Q: Which surface of the target does the binder cover?

A: The target is a DnaA-like protein from Pedobacter, possibly a single domain of it. The binder, a nanobody, covers a mostly helical patch that mixes acidic and nonpolar side chains, plus an adjoining loop. All structures and outcomes here come from computer prediction, not measurement.

Q: The target sequence is: MKPVHIMEMVAEVCGVTTADMQGASRLPDILFAKYITVMILTEDQTADSEIIALFPKHNRIGILYHCRDAFNDLILYNRLFKNWYLESIKRLGDD

The starting nanobody is: EVQLVESGGGVVQPGGSLRLSCVASRIPKRSNIGAWYRQTPGNQRDWLATITGMGIEVYADSVKGRFTVSRDNAKNTVYLQMNSLRPEDTALYYCRDIRNSYWGQGTLVTVSS

The predicted pose of the binder on its target:
């Protein structure tokens, strides 16, 4: 599955749009979708440059480090975030 | 290019157990997300389970509670422990990295009395 298709699938799971994820919104659902997308691509060993290219308004390595740190915190304590991540992984396998 | 080889299939009685192995033969790894599938004749491959590089496990409803996916990173091996096997689990079992579309020969599991 290509990186953009992973982002589209995660957007659907989280109830947001890819346009929202590529913009500057700081709404929690949009941030959650971004963090999940970045971590799935990281775990799939997608090159950092390919991941950064999905976020043209934040085309910097710093967005990846922030998203990964946020994921590691949220996956431990946030039930909704964990449920959206697990559903995203399920759909990735079922594809 | 990563080549994945499945093994551990065989004939087992209902209620029995088997452990399947998925070994990567030309590593370094290309993806830390590994998955198991199965296929019966005339049907599409069904996804069964996924394990992430962080060790998070996700299962299809049909196998949840009976199958366990695990990873040994030192051996570049992903396992599928299958317990409480039923005749409907009879299939050809495949592993792959989630991003890689290559399918190996698979390993046959037959659950029969």
């Amino acid at each position: 599955m290509k990186p953009v298709h992973i982002m589209e699938m995660v957007a659907e799971v989280c109830g947001v749009t890819t346009a929202d994820m590529q913009g500057a919104s700081r709404l929690p659902d949009i941030l959650f979708a971004k963090y999940i997308t970045v971590m799935i691509l990281t775990e799939d060993q997608t090159a950092d440059s390919e991941i950064i290219a999905l976020f043209p308004k934040h085309n910097r390595i710093g967005i990846l480090y922030h998203c990964r740190d946020a994921f590691n915190d949220l996956i431990l304590y946030n039930r909704l975030f964990k449920n959206w991540y697990l559903e995203s992984i399920k759909r990735l396998g079922d594809d | 290019e990563v080549q994945l080889v499945e093994s551990g299939g065989g004939v087992v009685q209902p209620g029995g157990s088997l452990r399947l192995s998925c070994v990567a033969s030309r590593i370094p790894k290309r993806s830390n997300i590994g998955a198991w599938y199965r296929q019966t004749p005339g049907n599409q491959r069904d996804w069964l389970a996924t394990i992430t590089g962080m060790g998070i496990e996700v299962y299809a409803d049909s196998v949840k509670g009976r199958f366990t996916v695990s990873r040994d990173n030192a051996k570049n091996t992903v396992y599928l422990q299958m317990n409480s096997l039923r005749p409907e689990d009879t299939a050809l079992y495949y592993c792959r990295d989630i991003r890689n579309s290559y399918w190996g020969q698979g390993t046959l599991v037959t659950v029969s009395s």

How are residues identified?

A: Numbering is sequential along each chain, not by an antibody scheme. Swapped residues are always the binder's, and the residues they contact are the target's.

Q: The first variant is Lys29Phe/Thr52Ile. Lys29 in CDR1 grazes Gln45, and Thr52 in CDR2 rests on Ile89. What happens?

A: It is expected to be a far weaker binder, and no reliable pose emerges. Either position may prefer a polar side chain. The starting design remains the current lead.

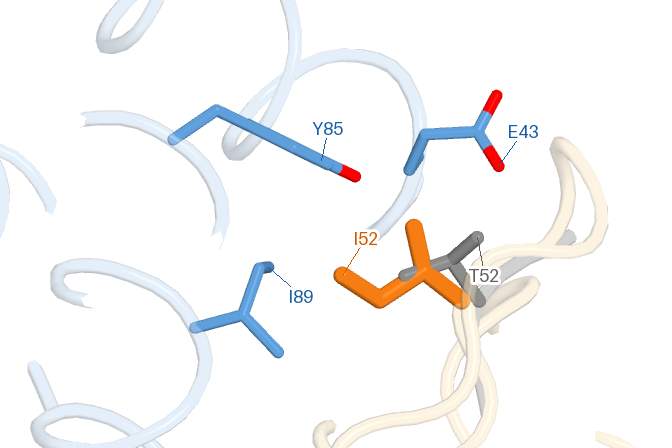
Thr52Ile overlaid on the earlier pose, with the old side chain gray, the new one orange, and target Glu43, Tyr85 and Ile89 blue. Dashes in these pictures mark polar contacts in a single prediction; the text counts only contacts that most of the models share.

Q: What about Ile33Leu/Ile98Leu? Ile33 in CDR1 lies against Glu43, and Ile98 in CDR3 against Leu92.

A: This outperforms in silico and becomes the current lead. Both leucines keep those partners, while the binder's Asn32 shifts its packing from Gln45 to Glu43. Moving the branch point away from the backbone may improve the fit at either site.

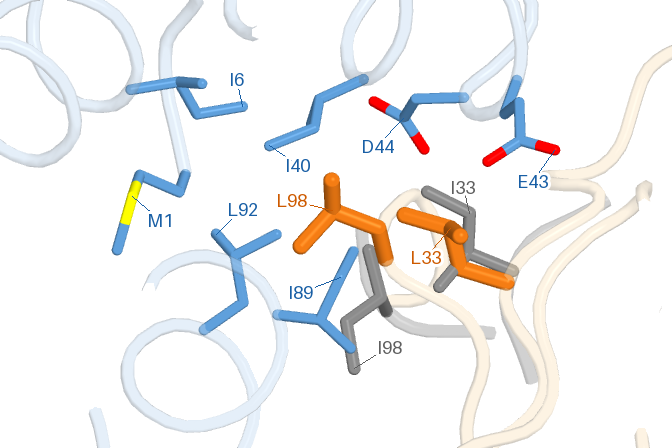
Ile33Leu/Ile98Leu near target Glu43, Asp44 and Leu92.

Q: And Asn32Tyr/Leu33Phe? Asn32 hydrogen-bonds to Gln45 and, backbone to backbone, to Glu43, which Leu33 also touches.

A: The pair is expected to hurt badly. Phe33 reaches Ile89, but Tyr32 loses both bonds, and the binder's Ser31 lets go of Asp44. The added bulk probably displaces CDR1.

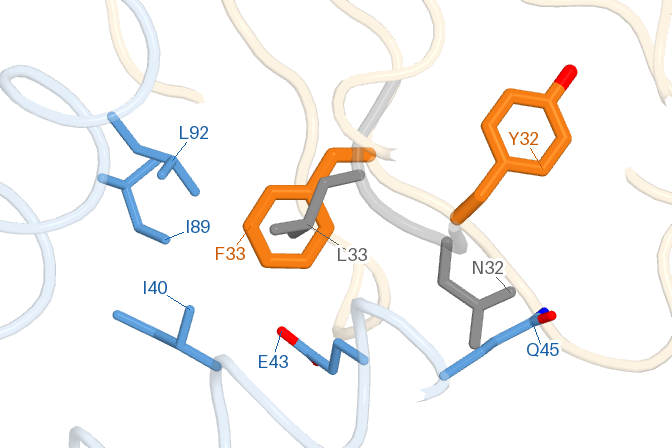
Asn32Tyr/Leu33Phe near target Glu43, Gln45 and Ile89.

Q: How does Thr52Asp/Glu57Ala fare in CDR2? Thr52 now sits against Tyr85, and Glu57 has no lasting contact.

A: It is predicted to improve binding, and both swaps are kept. Asp52 hydrogen-bonds to Tyr85, and Ala57 brushes Leu86. The new bond may outweigh the repulsion between Asp52 and nearby Glu43, though removing Glu57 could also contribute.

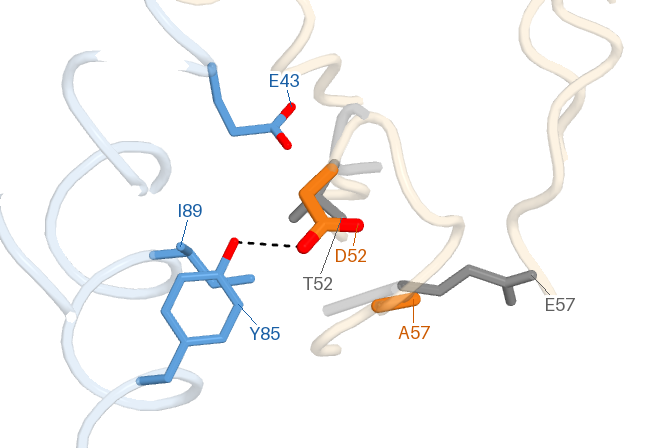
Thr52Asp/Glu57Ala near target Glu43, Tyr85 and Ile89.

Q: Consider Arg30Ile/Arg99Lys. Arg30 skims Asp44 and Gln45, while Arg99 in CDR3 forms a salt bridge with Asp44 and bonds to its backbone.

A: This one underperforms in silico and is dropped. Lys99 holds the backbone bond without the salt bridge, and Ile30 only skims Gln45. Removing a positive charge beside this acidic patch may be the cost.

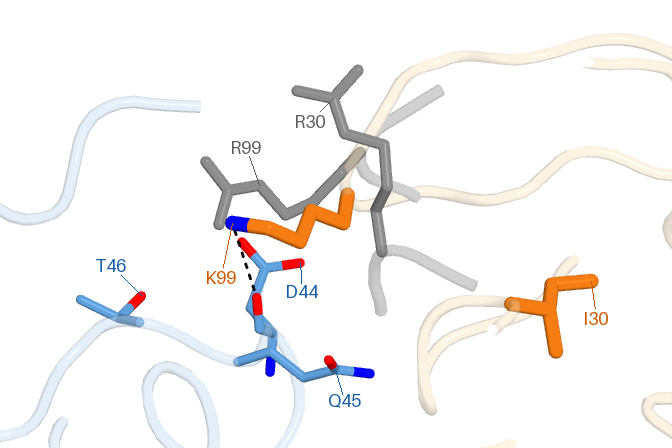
Arg30Ile/Arg99Lys near target Asp44, Gln45 and Thr46.

Q: What of Leu33Ile/Ile56Gln/Ala57Pro? Leu33 touches Glu43, Ile56 nestles against Ile75 and Tyr85, and Ala57 brushes Leu86.

A: The variant is much less likely to bind, by the model, and finds no dependable pose. The starting design tolerates Ile33, so suspicion falls more on polar glutamine at a greasy site, or on proline constraining CDR2.

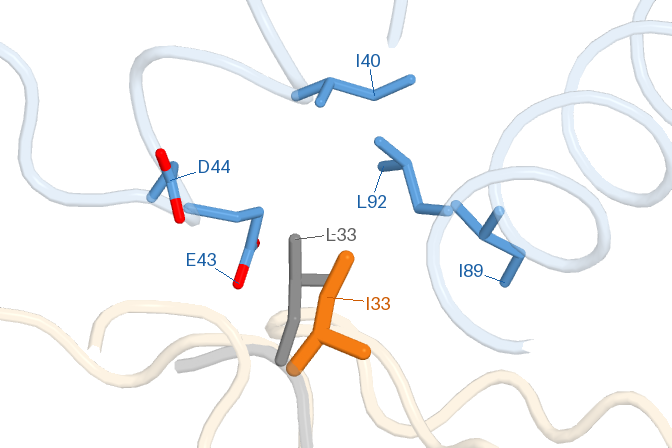
Leu33Ile overlaid on the earlier pose, near target Glu43, Asp44 and Ile89.

Q: Take Asn32Lys/Gly34Val/Arg99Lys. Asn32 bonds to Glu43 and Gln45, Gly34 has no regular partner, and Arg99 pairs with Asp44.

A: The result is expected to be a stronger binder and becomes the current lead. Lys32 and Lys99 keep the backbone bonds, yet the Gln45 bond and the salt bridge go, and Val34 makes no steady contact. Contacts don't explain the gain; extra positive charge near the target's acids, or a firmer CDR1, might.

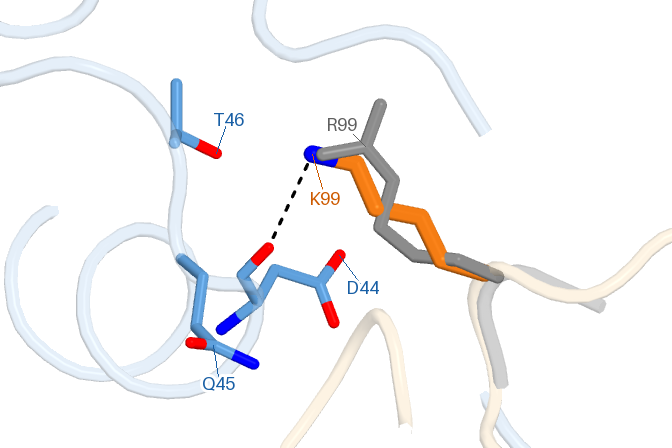
Arg99Lys near target Asp44, Gln45 and Thr46.

Q: And Ser31Ala/Leu33Asp/Lys99Asn? Ser31 and Lys99 both hydrogen-bond to Asp44, and Leu33 leans on Glu43.

A: These are predicted to impair binding severely, leaving no credible pose. They remove a hydroxyl and a positive charge while adding an acid, all plausibly unwelcome beside two target carboxylates.

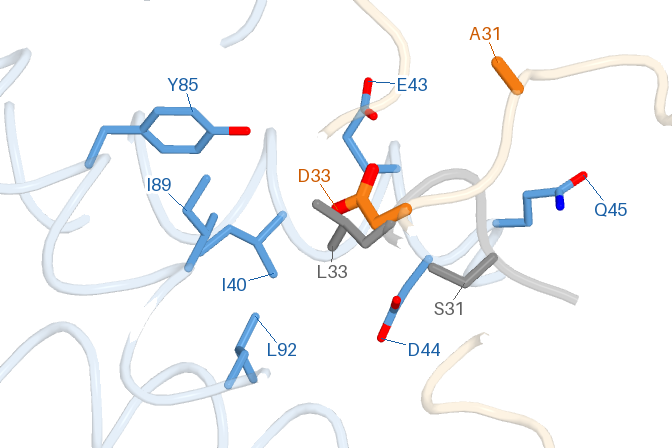
Ser31Ala/Leu33Asp overlaid on the earlier pose, near target Glu43 and Asp44.

Q: What comes of Val58Ala/Lys99Arg? Val58 in CDR2 touches Leu86, Ile89 and Lys90, and Lys99 bonds to the Asp44 backbone.

A: Predicted binding is about the same, so the current lead stays. Ala58 keeps all three partners, and Arg99 trades the backbone bond for a salt bridge. Both swaps may be neutral, or they may cancel.

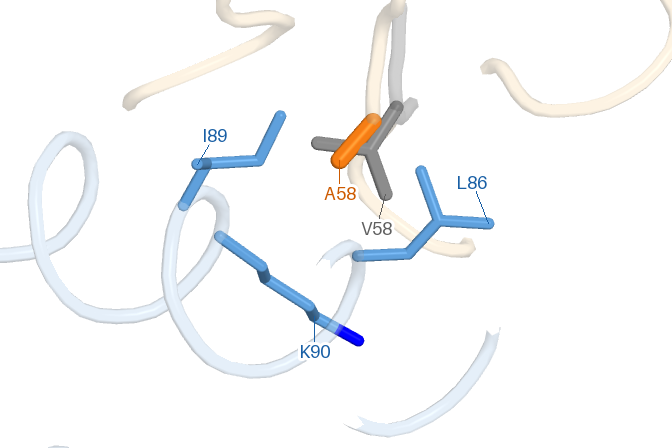
Val58Ala near target Leu86, Ile89 and Lys90.

Q: How about Thr50Asp/Leu98Ile? Thr50 in CDR2 lightly touches Ile89 and Gly93, while Leu98 lies on Leu92 and Gly93.

A: It underperforms heavily in silico, with no trustworthy pose. Ile98 is tolerated in the starting design, so a charge buried near Ile89 is the likelier cause.

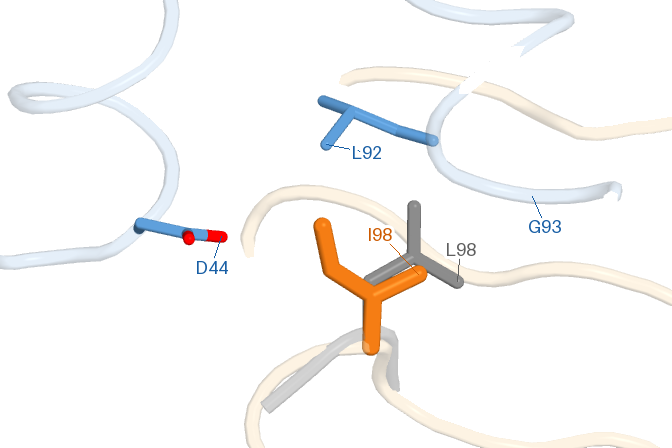
Leu98Ile overlaid on the earlier pose, near target Asp44, Leu92 and Gly93.

Q: What does Ser31Asn/Leu33Arg do? Ser31 bonds to Asp44, and Leu33 meets Glu43.

A: It is expected to hurt greatly. Arg33 forms salt bridges with both acids, but Asn31 loses contact, and the binder's Lys32 loses its backbone bond to Glu43. Charge pairing apparently cannot replace a well-seated loop.

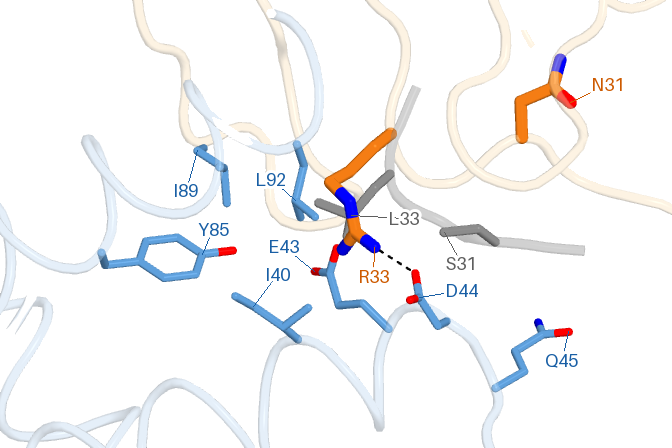
Ser31Asn/Leu33Arg near target Glu43 and Asp44.

Q: And Val58Ile/Leu98Phe? Val58 sits against Leu86, Ile89 and Lys90, and Leu98 against Leu92 and Gly93.

A: By the model, binding is far less likely. The partners are unchanged, so contacts offer no explanation, though either larger side chain could crowd the target's helix.

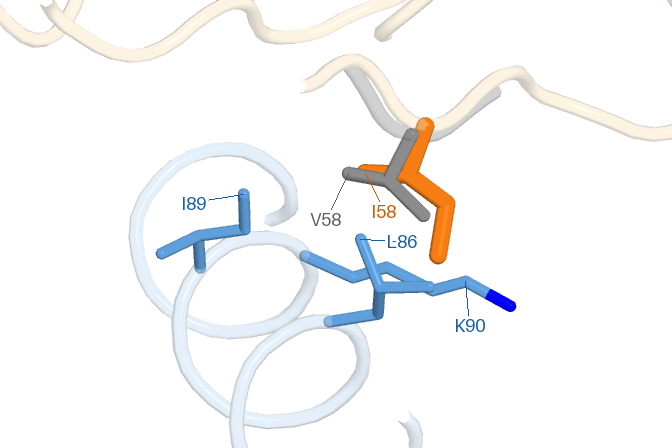
Val58Ile near target Leu86, Ile89 and Lys90.

Q: Take Ser31Thr/Ile56Val. Ser31 bonds to Asp44, and Ile56 spans Ile75 and Tyr85.

A: A much weaker binder is expected. Thr31 loses Asp44, Val56 falls short of Ile75, and the backbone bond from the binder's Lys32 disappears. One methyl group added or removed may be enough to unseat a loop.

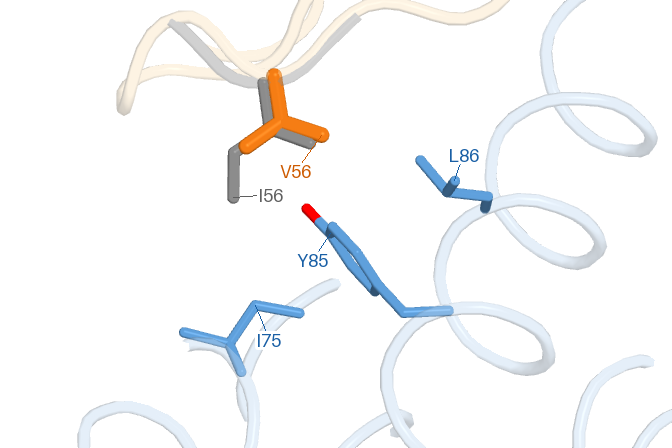
Ile56Val near target Ile75, Tyr85 and Leu86.

Q: What about Lys32Ser/Ile56Val? Lys32 packs against Glu43 and bonds to its backbone, while Ile56 touches Ile75 and Tyr85.

A: This is predicted to impair binding sharply. Both new residues make only glancing contacts, and the binder's Ser31 releases Asp44. Val56 is common to two poor variants, which implicates it without isolating it.

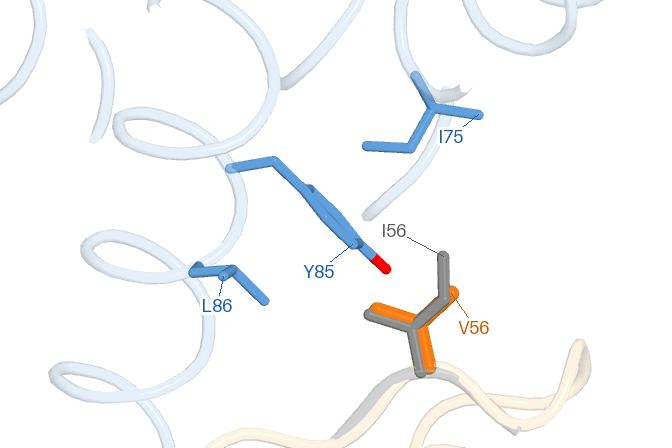
Ile56Val beside target Ile75, Tyr85 and Leu86.

Q: How does Lys29Gln/Val58Ala do? Lys29 grazes Gln45, and Val58 meets Leu86, Ile89 and Lys90.

A: It outperforms in silico and takes over as the current lead. The Gln29 backbone bonds to Gln45, Ala58 retains its partners, and the binder's Lys32, Leu33 and Asp52 gain packing along target residues 43 to 45. The binder seems to settle closer, though neither swap can be credited alone.

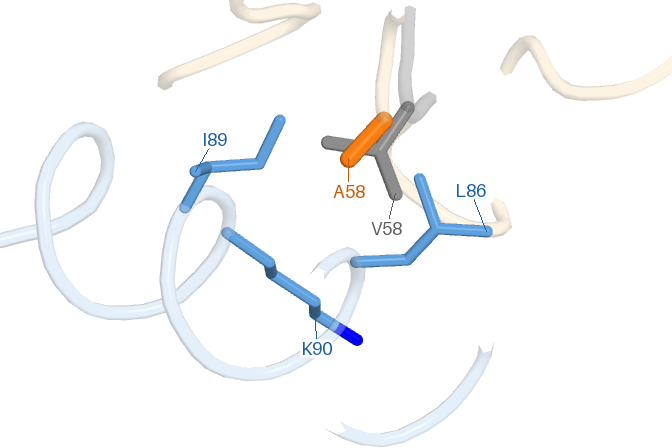
Val58Ala beside target Leu86, Ile89 and Lys90.

Q: And Arg30Ile/Lys99Arg? The Arg30 backbone now bonds to Gln45, and Lys99 bonds to the Asp44 backbone.

A: The variant is less likely to bind, by the model, and is set aside. Arg99 bonds to Gln45, but Ile30 loses contact, and the binder's Ser31 and Lys32 lose their hydrogen bonds. Ile30 is the likelier culprit, since it fares poorly with either residue at 99.

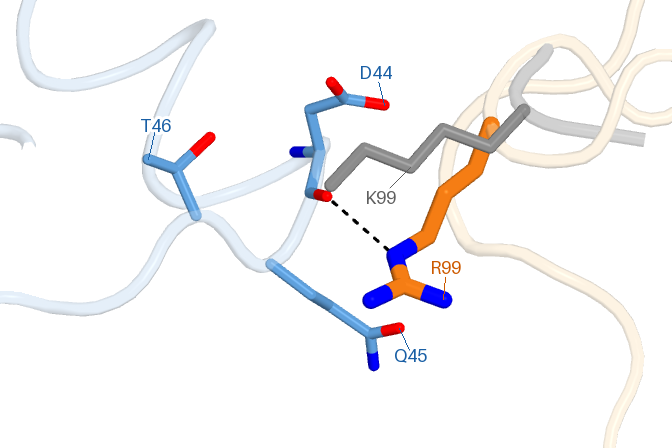
Lys99Arg near target Asp44, Gln45 and Thr46.

Q: Which design is best overall?

A: The one made by Lys29Gln/Val58Ala, which also carries Asn32Lys/Ile33Leu/Gly34Val/Thr52Asp/Glu57Ala/Ile98Leu/Arg99Lys. It is expected to be a far stronger binder than the start, with a confidently modelled interface.

Its sequence is: EVQLVESGGGVVQPGGSLRLSCVASRIPQRSKLVAWYRQTPGNQRDWLATIDGMGIAAYADSVKGRFTVSRDNAKNTVYLQMNSLRPEDTALYYCRDLKNSYWGQGTLVTVSS

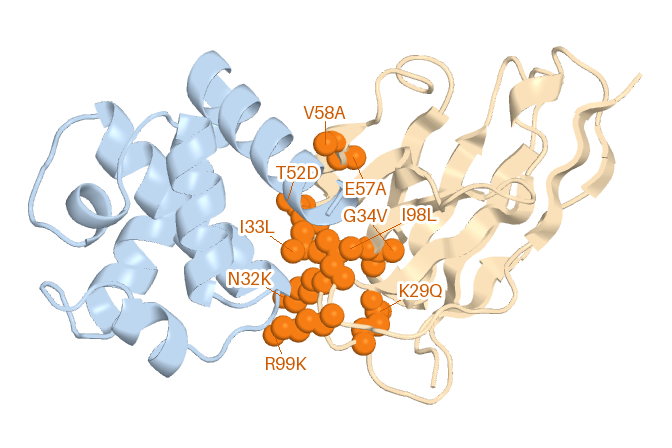
The final complex, with the target pale blue, the binder pale orange, and side chains that differ from the start as orange spheres.

Q: What does this target want from a binder?

A: The predictions favor a CDR1 seated closely on target Glu43, Asp44 and Gln45, largely through backbone hydrogen bonds. On the binder, that goes with glutamine at 29, arginine at 30, a small serine at 31, lysine at 32 and leucine at 33, with lysine or arginine at 99 reaching Asp44.

Along the target's helices, they favor binder Asp52 bonding to Tyr85, Ile56 reaching Ile75, a small residue at 58, and Leu98 on Leu92. The binder's unchanged Tyr37 and Trp47 meet the target around Gly93, and its Gly53 and Met54 meet Glu43.

Since swaps come in groups, the warnings are inferences: avoid aromatic bulk at binder positions 32, 33 and 98, acids at 33 and 50, a shorter or polar residue at 56, and salt bridges gained at the expense of CDR1's hydrogen bonds.